# An antibody Fv against a Streptomyces peptidoglycan-binding protein

An arginine near the end of a helix was the landmark of this site on a peptidoglycan-binding protein from Streptomyces. A second arginine preceded it, and a cysteine and a glycine-rich loop followed. The structures and binding effects described here were all predicted by computation, and none was measured.

Target sequence: MPGETTLRKLLGTLPGRPKPAAKVVDLSKLLAAARTDPAKSGTPVSYAGARIVEDALAAEGLLAKRYVDSHFGTQTKAAYAAWQRRCGYHGADADGLPGRASLDILAKHHGFTVTA

Starting antibody Fv: VH: QVQLTESGPGLVAPSQSLSITCTVSGFSLSYYSVHWVRQPPGKGLEWLVVITLIGSTKYNSALKSRLSISKDNSKSQVFLKMNSLQTDDTAMYYCARLDDSHYWGQGTTLTVSS VL: DIELTQSPATLSVTPGDSVSLSCRASQSISNYLHWYQQKSHESPRLLIKYATESVSGIPSRFSGSGSGTDFTLSINSVETEDFGMYFCQQDQNYPFTFGGGTKLEIK

The two are predicted to dock like this:
């Protein structure tokens, strides 16, 4: 609906009303976290934006809430692989390492944007 | 609560076309991919096609020239068409979710006979 | 296409026996192998996913093992409701493919 998009822009620019925070996920940083984050939580967060993706995966019923911890570890990688399989990827292409196409679909459903 | 239900013509003459519909409930076609699989009587299962949540498709190459798939997300329906039917297309036709949650419909029988 | 070869074709057993069903892939499929049961006039029922993972609602007497090319479904103490057809299925590559099946029947 064109009116909905226009209203959002108008509400974001009016004095005295806070603009909704934009949720942005950098694919390169997300992928680096997915490749390097340890299997277990408790290490320093390498990319805080991973939480946006984990929240989305939890909302999809693919990641238990206790693993929404800003670590792209074993459980988050398994949840992302399950998301990739919902998207039609399989085998080695559903490896839990985020790609642009699968992340863009998740972003559309959960209201965040993807940068490279 | 997740349910897939196939419906089709039952009996079709050779050389004609099949059109079967998968109606889904308990989930949205914008969030899940749907597959078609068939099973000739007394035989194994043959995967036919997938339509993904964004509408992209992948066909079994052995049947690609005769198959088409489409969907209408607002009606919760997936449509399979197969042209140039032969008697060896006689089978039970299933729609299924084959991601990590393997849900199958009950199937619809197609008999191709003159 | 990845071929799945199931053996034996038929397995005749008495309730209470323990059995193993074999599925072999024509090339490595890692753990992308699933087991289904199919009774007469019914749709397939998932028993085991990813070679070894249990499925909610499936009795614990069903278990899976193997990886790569050799996979086994084990049924510990077969019950009368277990008789029927068993299929393996791979989703490593499109087209997804199924084994020819093993019929489990009463002796």
């Amino acid at each position: 609906m064109p009116g909905e998009t226009t209203l959002r822009k108008l509400l974001g620019t009016l004095p005295g009303r806070p603009k909704p925070a934009a949720k942005v996920v950098d694919l390169s940083k997300l992928l680096a976290a997915a490749r390097t984050d340890p299997a277990k939580s408790g290490t320093p967060v390498s990319y805080a934006g991973a939480r946006i993706v984990e929240d989305a995966l939890a909302a999809e019923g693919l990641l238990a809430k206790r693993y929404v911890d800003s670590h792209f570890g074993t459980q988050t990688k398994a949840a992302y692989a399950a998301w990739q399989r919902r998207c039609g990827y399989h085998g080695a292409d559903a490896d839990g390492l985020p790609g642009r196409a699968s992340l863009d679909i998740l972003a559309k459903h959960h209201g965040f944007t993807v940068t490279a | 609560q997740v349910q897939l239900t196939e419906s089709g013509p039952g009996l079709v003459a050779p050389s004609q076309s099949l059109s079967i519909t998968c109606t889904v409930s308990g989930f949205s076609l914008s969030y899940y991919s749907v597959h078609w699989v068939r099973q000739p009587p007394g035989k194994g299962l043959e995967w036919l096609v997938v339509i993904t949540l964004i509408g992209s498709t992948k066909y079994n190459s052995a049947l690609k020239s005769r198959l088409s798939i489409s969907k209408d997300n607002s009606k919760s329906q997936v449509f399979l068409k197969m042209n140039s039917l032969q008697t060896d297309d006689t089978a039970m036709y299933y729609c299924a979710r084959l991601d990590d949650s393997h849900y199958w419909g009950q199937g619809t029988t197609l008999t191709v006979s003159s | 296409d990845i071929e799945l070869t199931q053996s034996p074709a038929t397995l005749s057993v008495t309730p209470g026996d323990s059995v193993s069903l074999s599925c072999r892939a024509s090339q490595s499929i890692s753990n992308y192998l699933h087991w289904y049961q199919q009774k007469s006039h019914e749709s397939p029922r998932l028993l085991i996913k990813y070679a070894t993972e249990s499925v909610s609602g499936i009795p614990s007497r069903f278990s899976g093992s193997g990886s790569g090319t050799d996979f086994t479904l084990s049924i510990n103490s077969v019950e009368t409701e277990d008789f029927g057809m068993y299929f393996c299925q791979q989703d490593q590559n499109y087209p997804f493919t199924f084994g020819g099946g093993t019929k489990l029947e009463i002796k």

Binder residues carry H: for the heavy chain or L: for the light chain, while target residues have no prefix. Numbering runs sequentially along each chain and follows no antibody scheme.

At the start, the landmark R86 met H:Y32, H:S33 and H:D99, and its neighbor R85 met H:D99, H:D100 and L:Y50. CDR-H1 also reached E60 and H109, CDR-H2 lay against W83, C87 and I105, and the light chain covered the loop from G88 to G91. A script chose the mutations, and each step was compared with the reference, the best design up to that point.

## 1. H:Y31R

H:Y31 in CDR-H1 rested against E60 and H109. With arginine in its place, the interface was predicted to become stronger, and the variant became the reference.

H:R31 kept the contact with H109, formed a salt bridge with E60 and hydrogen-bonded to R86 through its backbone, although H:L53 lost touch with W83. The gain probably came from placing a positive charge beside a carboxylate.

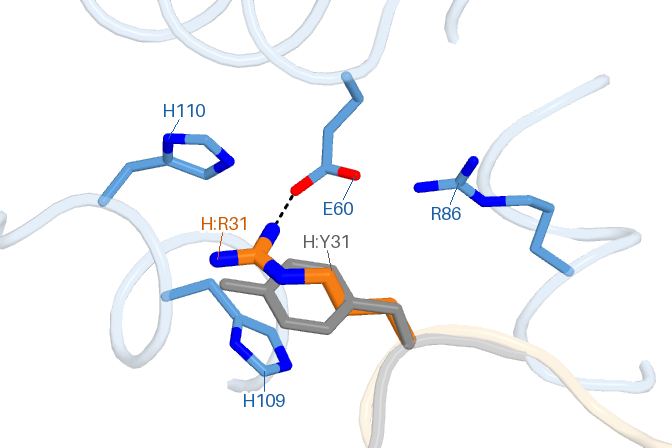
H:Y31R near E60, R86, H109 and H110, with the old side chain gray, the new one orange and target residues blue. The close-ups each come from a single predicted structure, whose polar contacts are dashed; a bond that most other predictions lack is treated as absent in the text.

## 2. H:Y32L, H:L53I and L:Y94D

H:Y32 in CDR-H1 lay against R86 and hydrogen-bonded to it, and H:L53 in CDR-H2 touched C87 and I105. L:Y94 in CDR-L3 contacted H90 and bonded to the G88 backbone. The computed binding outlook for the three mutations was strongly negative, and they were discarded.

H:L32 still touched R86 but could not supply the hydrogen bond. H:I53 added W83, and L:D94 traded the G88 bond for bonds to H90. Contacts from H:D99 to R86 and L:Y50 to R85 also disappeared. Losing the tyrosines may have been costly, but no mutation could be blamed individually.

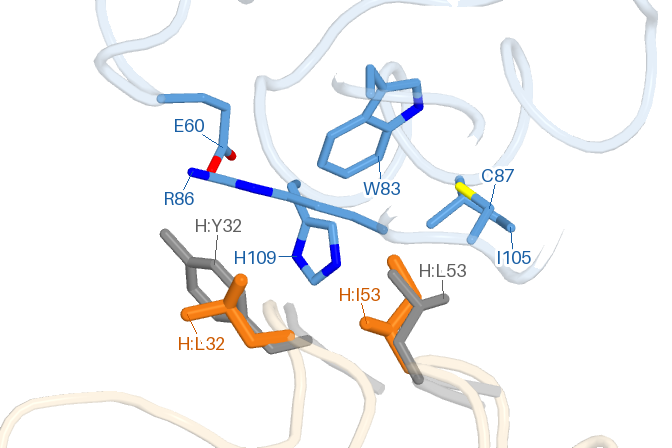
H:L53I and H:Y32L with E60, W83, R86, C87, I105 and H109.

## 3. H:I54E, L:Q92E and L:N93K

H:I54 in CDR-H2 leaned on I105. In CDR-L3, the L:Q92 backbone bonded to H90, which L:N93 only grazed. The predicted effect on affinity was beneficial, and all three mutations entered the reference.

H:E54 stayed against I105 and added a salt bridge with K108. L:E92 merely brushed H90, G91 and A92, and L:K93 had no lasting contact. The new charge pair was a plausible explanation, though it was not tested separately.

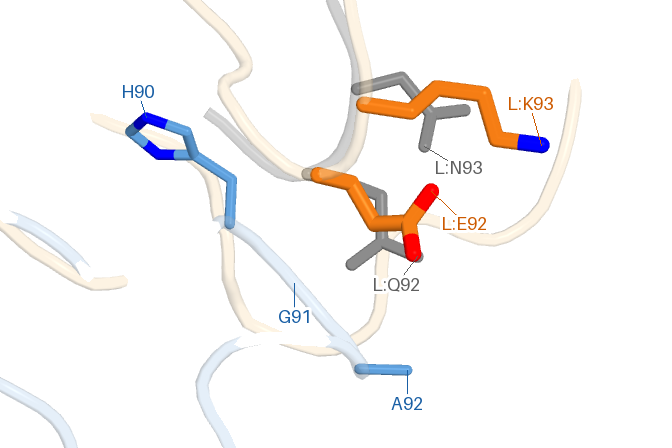
L:Q92E and L:N93K beside H90, G91 and A92.

## 4. H:T52I

H:T52 in CDR-H2 sat against C87. With isoleucine there, the modelled hold on the target tightened, and the mutation was carried forward.

H:I52 reached G88 and Y89, while H:S33 gained backbone-directed hydrogen bonds to R86 and C87, and H:R31 settled against E60. The longer, nonpolar side chain seemed to fit the loop better and to seat CDR-H1 against the helix end. The improvement came even though H:E54 lost both I105 and K108, and H:D100 lost A82.

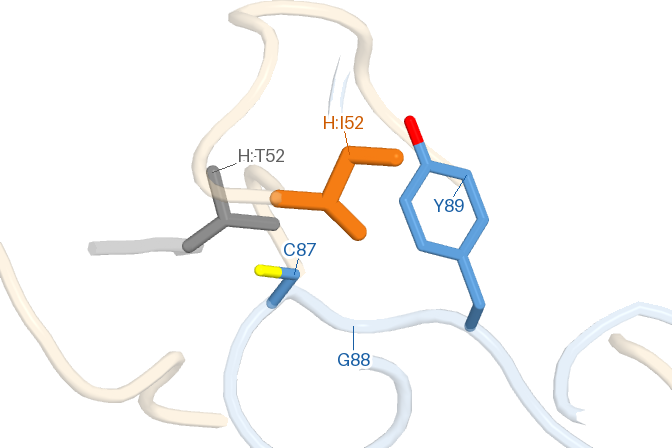
H:T52I with C87, G88 and Y89.

## 5. H:R31Y, H:I52L and L:F96L

H:R31 paired with E60 and touched H109, H:I52 covered G88 and Y89, and L:F96 in CDR-L3 lay against H90. Compared with the reference, the triple variant was predicted to bind far more weakly and was dropped.

H:Y31 kept both neighbors without the salt bridge, and the two leucines made only glancing contact. H:S33 lost its new bonds, and H:L53 lost a backbone bond to C87. L:Y94 gained a bond to H90, but the simultaneous losses probably outweighed it.

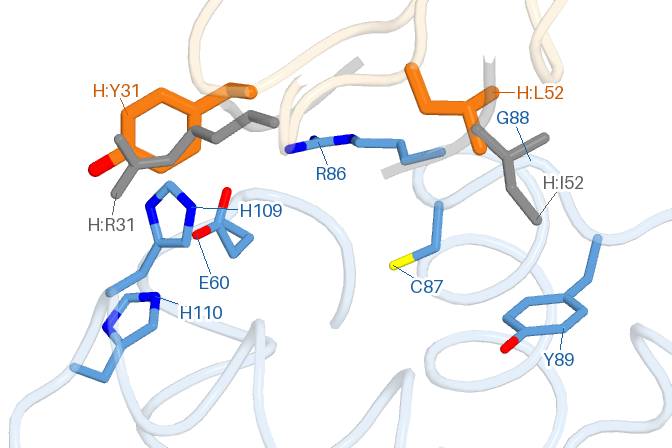
H:R31Y and H:I52L among E60, R86, C87, G88, Y89, H109 and H110.

## 6. H:D100S

H:D100 in CDR-H3 lay against R85 and formed a salt bridge with it. Under the change to serine, the computed interface became weaker, so aspartate stayed.

H:S100 still hydrogen-bonded to R85, but a neutral hydroxyl was apparently a poor substitute for a carboxylate. Despite some added packing elsewhere, the H:S33 bond to C87 and the H:I52 contact with Y89 were lost.

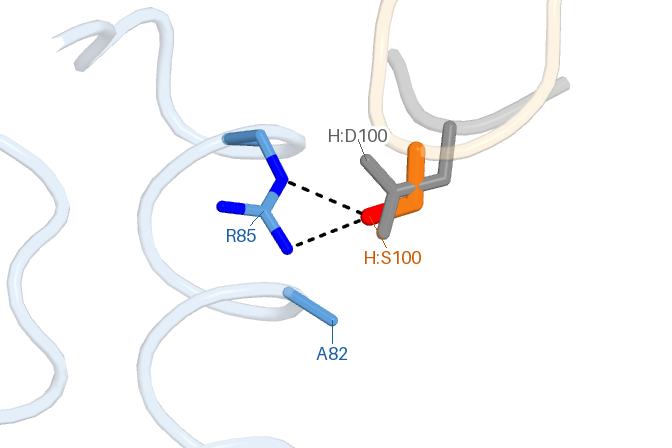
H:D100S beside A82 and R85.

## 7. H:R31Q

H:R31 spanned E60 and H109, pairing its charge with the glutamate. The predicted binding outlook for glutamine was strongly negative, and the reference was unchanged.

H:Q31 hydrogen-bonded to E60 but no longer rested on H109, and H:S33 and H:I52 lost some of their contacts. This single mutation suggested that polarity was not enough here, and that arginine's charge and reach mattered.

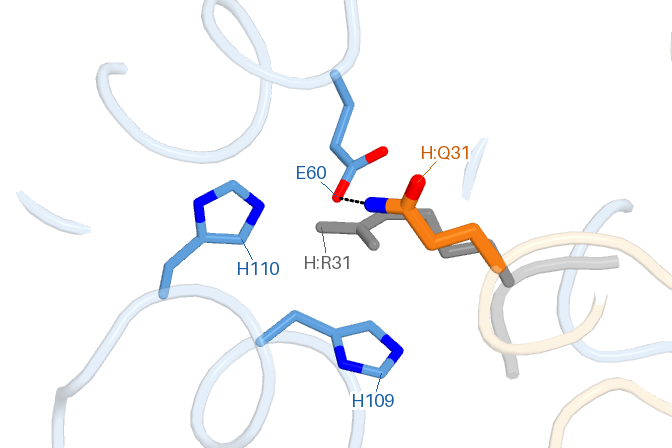
H:R31Q with E60, H109 and H110.

## 8. H:Y32W

H:Y32 offered R86 both an aromatic surface and a hydrogen bond. The expected effect of tryptophan on affinity was detrimental, and tyrosine was retained.

H:W32 preserved the packing but not the bond. H:R31 and H:L53 gained contacts with R86, while H:S33 lost bonds to R86 and C87. A larger ring apparently could not make up for the missing hydroxyl.

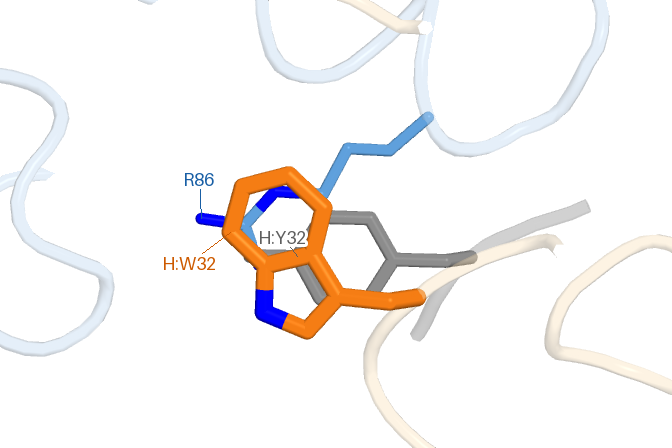
H:Y32W against R86.

## 9. L:Y32W

L:Y32, in CDR-L1 of the light chain, rested on G91. With tryptophan, the predicted hold on the target loosened, and the mutation was set aside.

L:W32 touched R85 and H90 as well as G91, and L:D91 and L:E92 gained backbone bonds to the loop. However, H:S33 lost its bond to C87 and H:D99 left R86. The bulkier ring may have improved local contact at the heavy chain's expense.

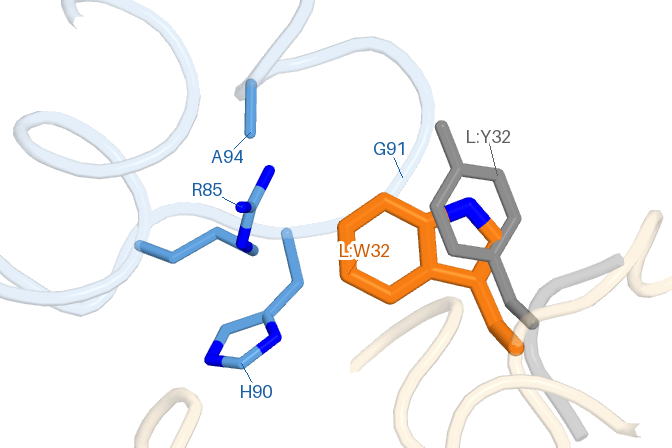
L:Y32W with R85, H90, G91 and A94.

## 10. H:S30T

H:S30 in CDR-H1 hydrogen-bonded to H109 through its backbone. The threonine variant was predicted to bind about as well as the reference, which stayed in place.

H:T30 made the same bond. Since that contact used the main chain, an extra methyl group probably had little to add or disturb.

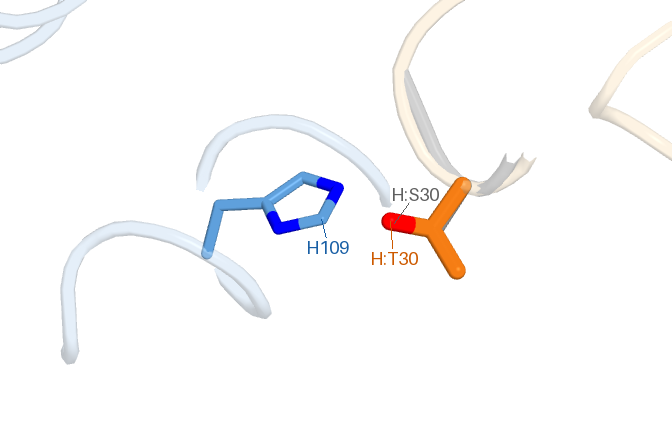
H:S30T beside H109.

## 11. H:R31Y, H:L53V and L:E92L

H:R31 engaged E60 and H109, H:L53 touched C87 and I105 and made a backbone bond to C87, and L:E92 skimmed the loop. Under these mutations, the modelled interface became much weaker, and none was kept.

H:Y31 gained W83 and a hydrogen bond to H109 but gave up the salt bridge. H:V53 kept the leucine's contacts, and L:L92 added a backbone bond to G91. H:S33 lost bonds to R86 and C87. Removing the arginine was a likely contributor, given step 7, though the other mutations could have shared the cost.

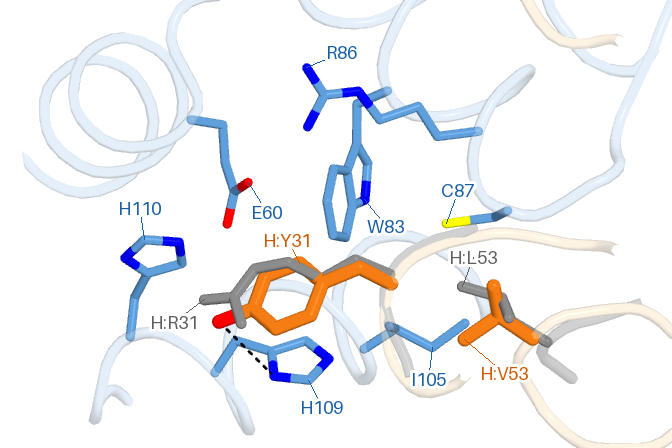
H:R31Y and H:L53V with E60, W83, R86, C87, I105, H109 and H110.

## 12. H:E54F

In the reference, H:E54 touched only A101. The computed binding outlook for phenylalanine was strongly negative, so glutamate remained.

H:F54 lay against I105, a seemingly suitable nonpolar partner. Yet H:S33 and H:L53 both lost their bonds to the C87 backbone, and H:I52 left Y89. The ring may have displaced CDR-H2 from a better position.

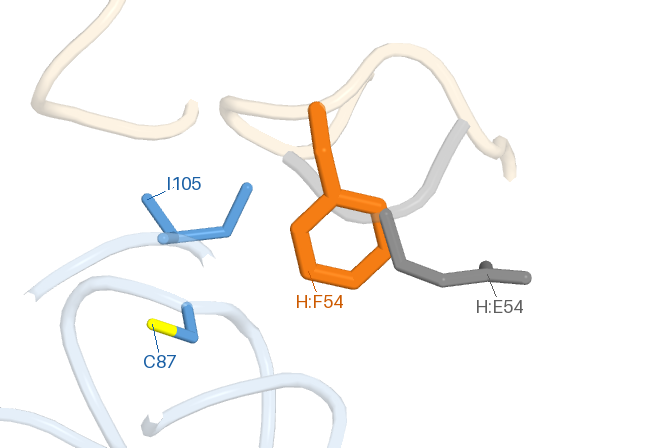
H:E54F near C87 and I105, with the old binder laid onto the new pose.

## 13. H:R31V, H:L98K and L:E92A

H:R31 held E60 and H109, while H:L98 in CDR-H3 and L:E92 only brushed the target loop. The predicted effect on affinity was severely detrimental, and the variant was rejected.

H:V31 touched W83 and H109 but abandoned E60. H:K98 found no stable partner, and L:A92 remained peripheral. Bonds from H:S30 to H109 and H:S33 to R86 were lost. The missing salt bridge and a new positive charge near an arginine-bearing site could both have contributed.

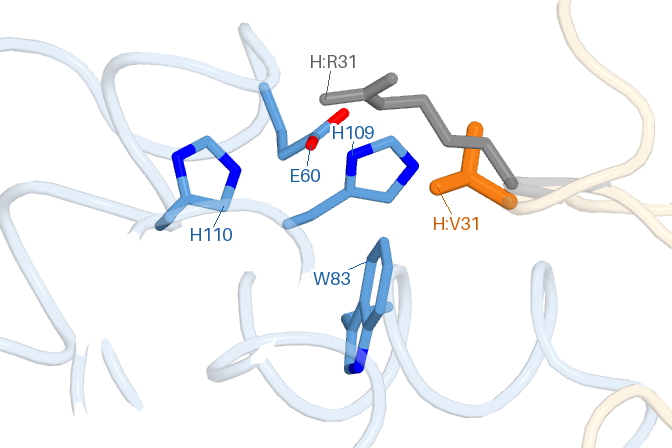
H:R31V with E60, W83, H109 and H110.

## 14. H:L98S

H:L98 made only fleeting contact with H90. With serine, the modelled hold on the target loosened greatly, and leucine was kept.

H:S98 grazed R85 and R86, and neighboring H:D99 lost its contact with R86. These small changes did not explain so large an effect. The leucine may have supported the shape of CDR-H3, which would also fit step 13.

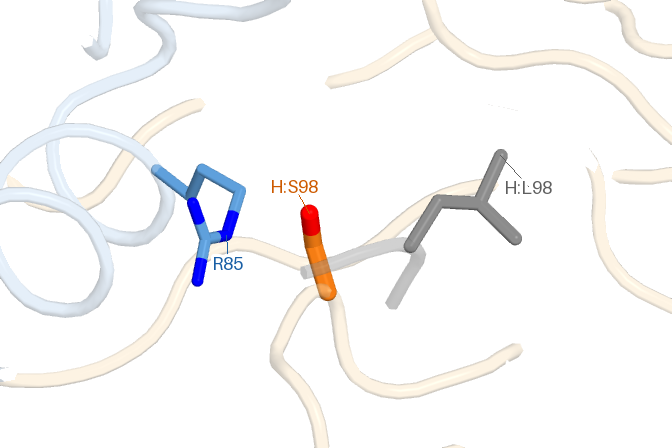
H:L98S near R85.

## 15. H:Y32D

H:Y32 lay along R86 and hydrogen-bonded to it. Against the reference, the aspartate variant was predicted to bind far more weakly and was not adopted.

H:D32 did form a salt bridge with R86, and CDR-H2 picked up some packing. However, H:S33 lost bonds to R86 and C87, and H:I52 lost Y89. Together with the tryptophan result, this suggested that the position needed tyrosine's combination of ring and hydroxyl more than an opposite charge.

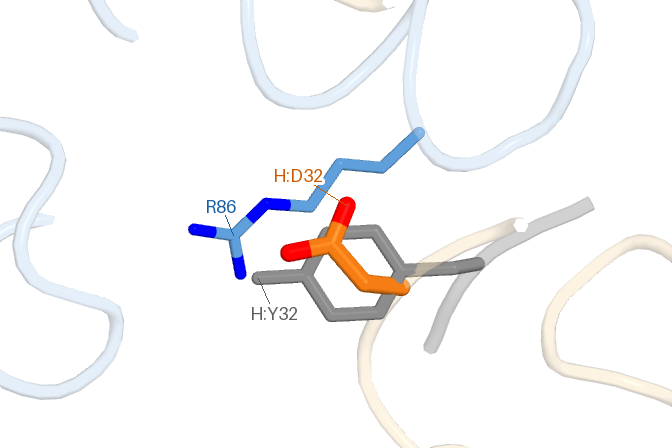
H:Y32D beside R86.

## 16. H:I52V

H:I52 lay across G88 and Y89. Under the change to valine, the interface was expected to become weaker, and isoleucine stayed.

H:V52 fell back to C87, as the similarly sized threonine had, and both H:S33 and H:L53 lost bonds to the target backbone. Length appeared to matter, and the poor contact of leucine in step 5 hinted that branching did too.

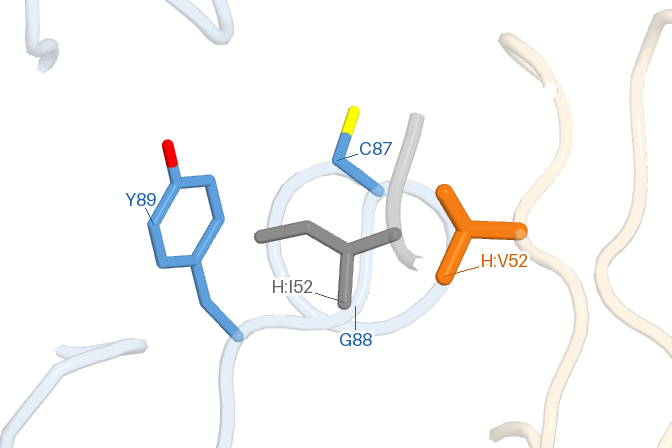
H:I52V with C87, G88 and Y89.

## 17. H:R31Y, H:L53P and H:D99Q

H:R31 contacted E60 and H109, H:L53 engaged C87 and I105, and H:D99 in CDR-H3 rested on R86. The predicted binding outlook for this combination was strongly negative, and the reference stood.

H:Y31 bonded to H109 but lacked the salt bridge. H:P53 lost I105 and the backbone bond to C87, consistent with proline having no amide hydrogen. H:Q99 stayed on R86, and H:D100 gained a salt bridge to it, but H:S33 lost its hydrogen bonds to the target. The cost could not be divided among the mutations.

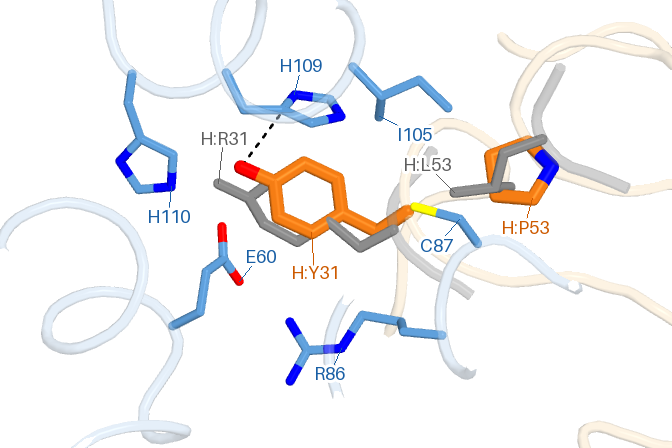
H:R31Y and H:L53P with E60, R86, C87, I105, H109 and H110.

## What the predictions favored

The best design was the reference from step 4, carrying H:Y31R, H:T52I, H:I54E, L:Q92E and L:N93K. It was predicted to bind far better than the starting Fv, with a confidently modelled interface.

Final sequence: VH: QVQLTESGPGLVAPSQSLSITCTVSGFSLSRYSVHWVRQPPGKGLEWLVVIILEGSTKYNSALKSRLSISKDNSKSQVFLKMNSLQTDDTAMYYCARLDDSHYWGQGTTLTVSS VL: DIELTQSPATLSVTPGDSVSLSCRASQSISNYLHWYQQKSHESPRLLIKYATESVSGIPSRFSGSGSGTDFTLSINSVETEDFGMYFCQQDEKYPFTFGGGTKLEIK

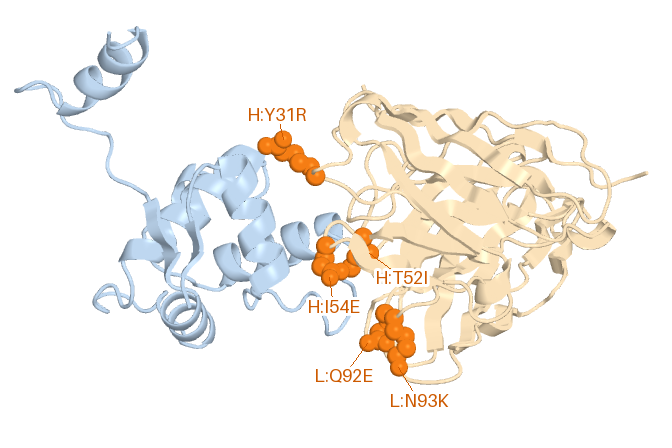
The whole final complex, with the target pale blue, the binder pale orange and side chains that differ from the start as orange spheres.

The predictions favored charge pairs on either side of R86, with H:R31 facing E60 and H:D100 facing R85. At R86 itself they preferred the ring and hydroxyl of H:Y32. Alongside it, H:S33 and H:L53 bonded to the exposed backbone of R86 and C87, and nonpolar H:I52 covered G88 and Y89. The light chain completed the interface with aromatic residues, L:Y50 at R85, L:Y32 at G91, and L:Y94 and L:F96 at H90, aided by a hydrogen bond from L:D91. H:30 accepted serine or threonine.

The models disfavored neutral residues at H:31 and serine at H:100, shorter side chains at H:52, phenylalanine at H:54, tryptophan at position 32 of either chain, and replacing H:L98. Added contacts, even a salt bridge, generally failed to improve predicted binding when the hydrogen bonds to the R86 and C87 backbone were lost in exchange.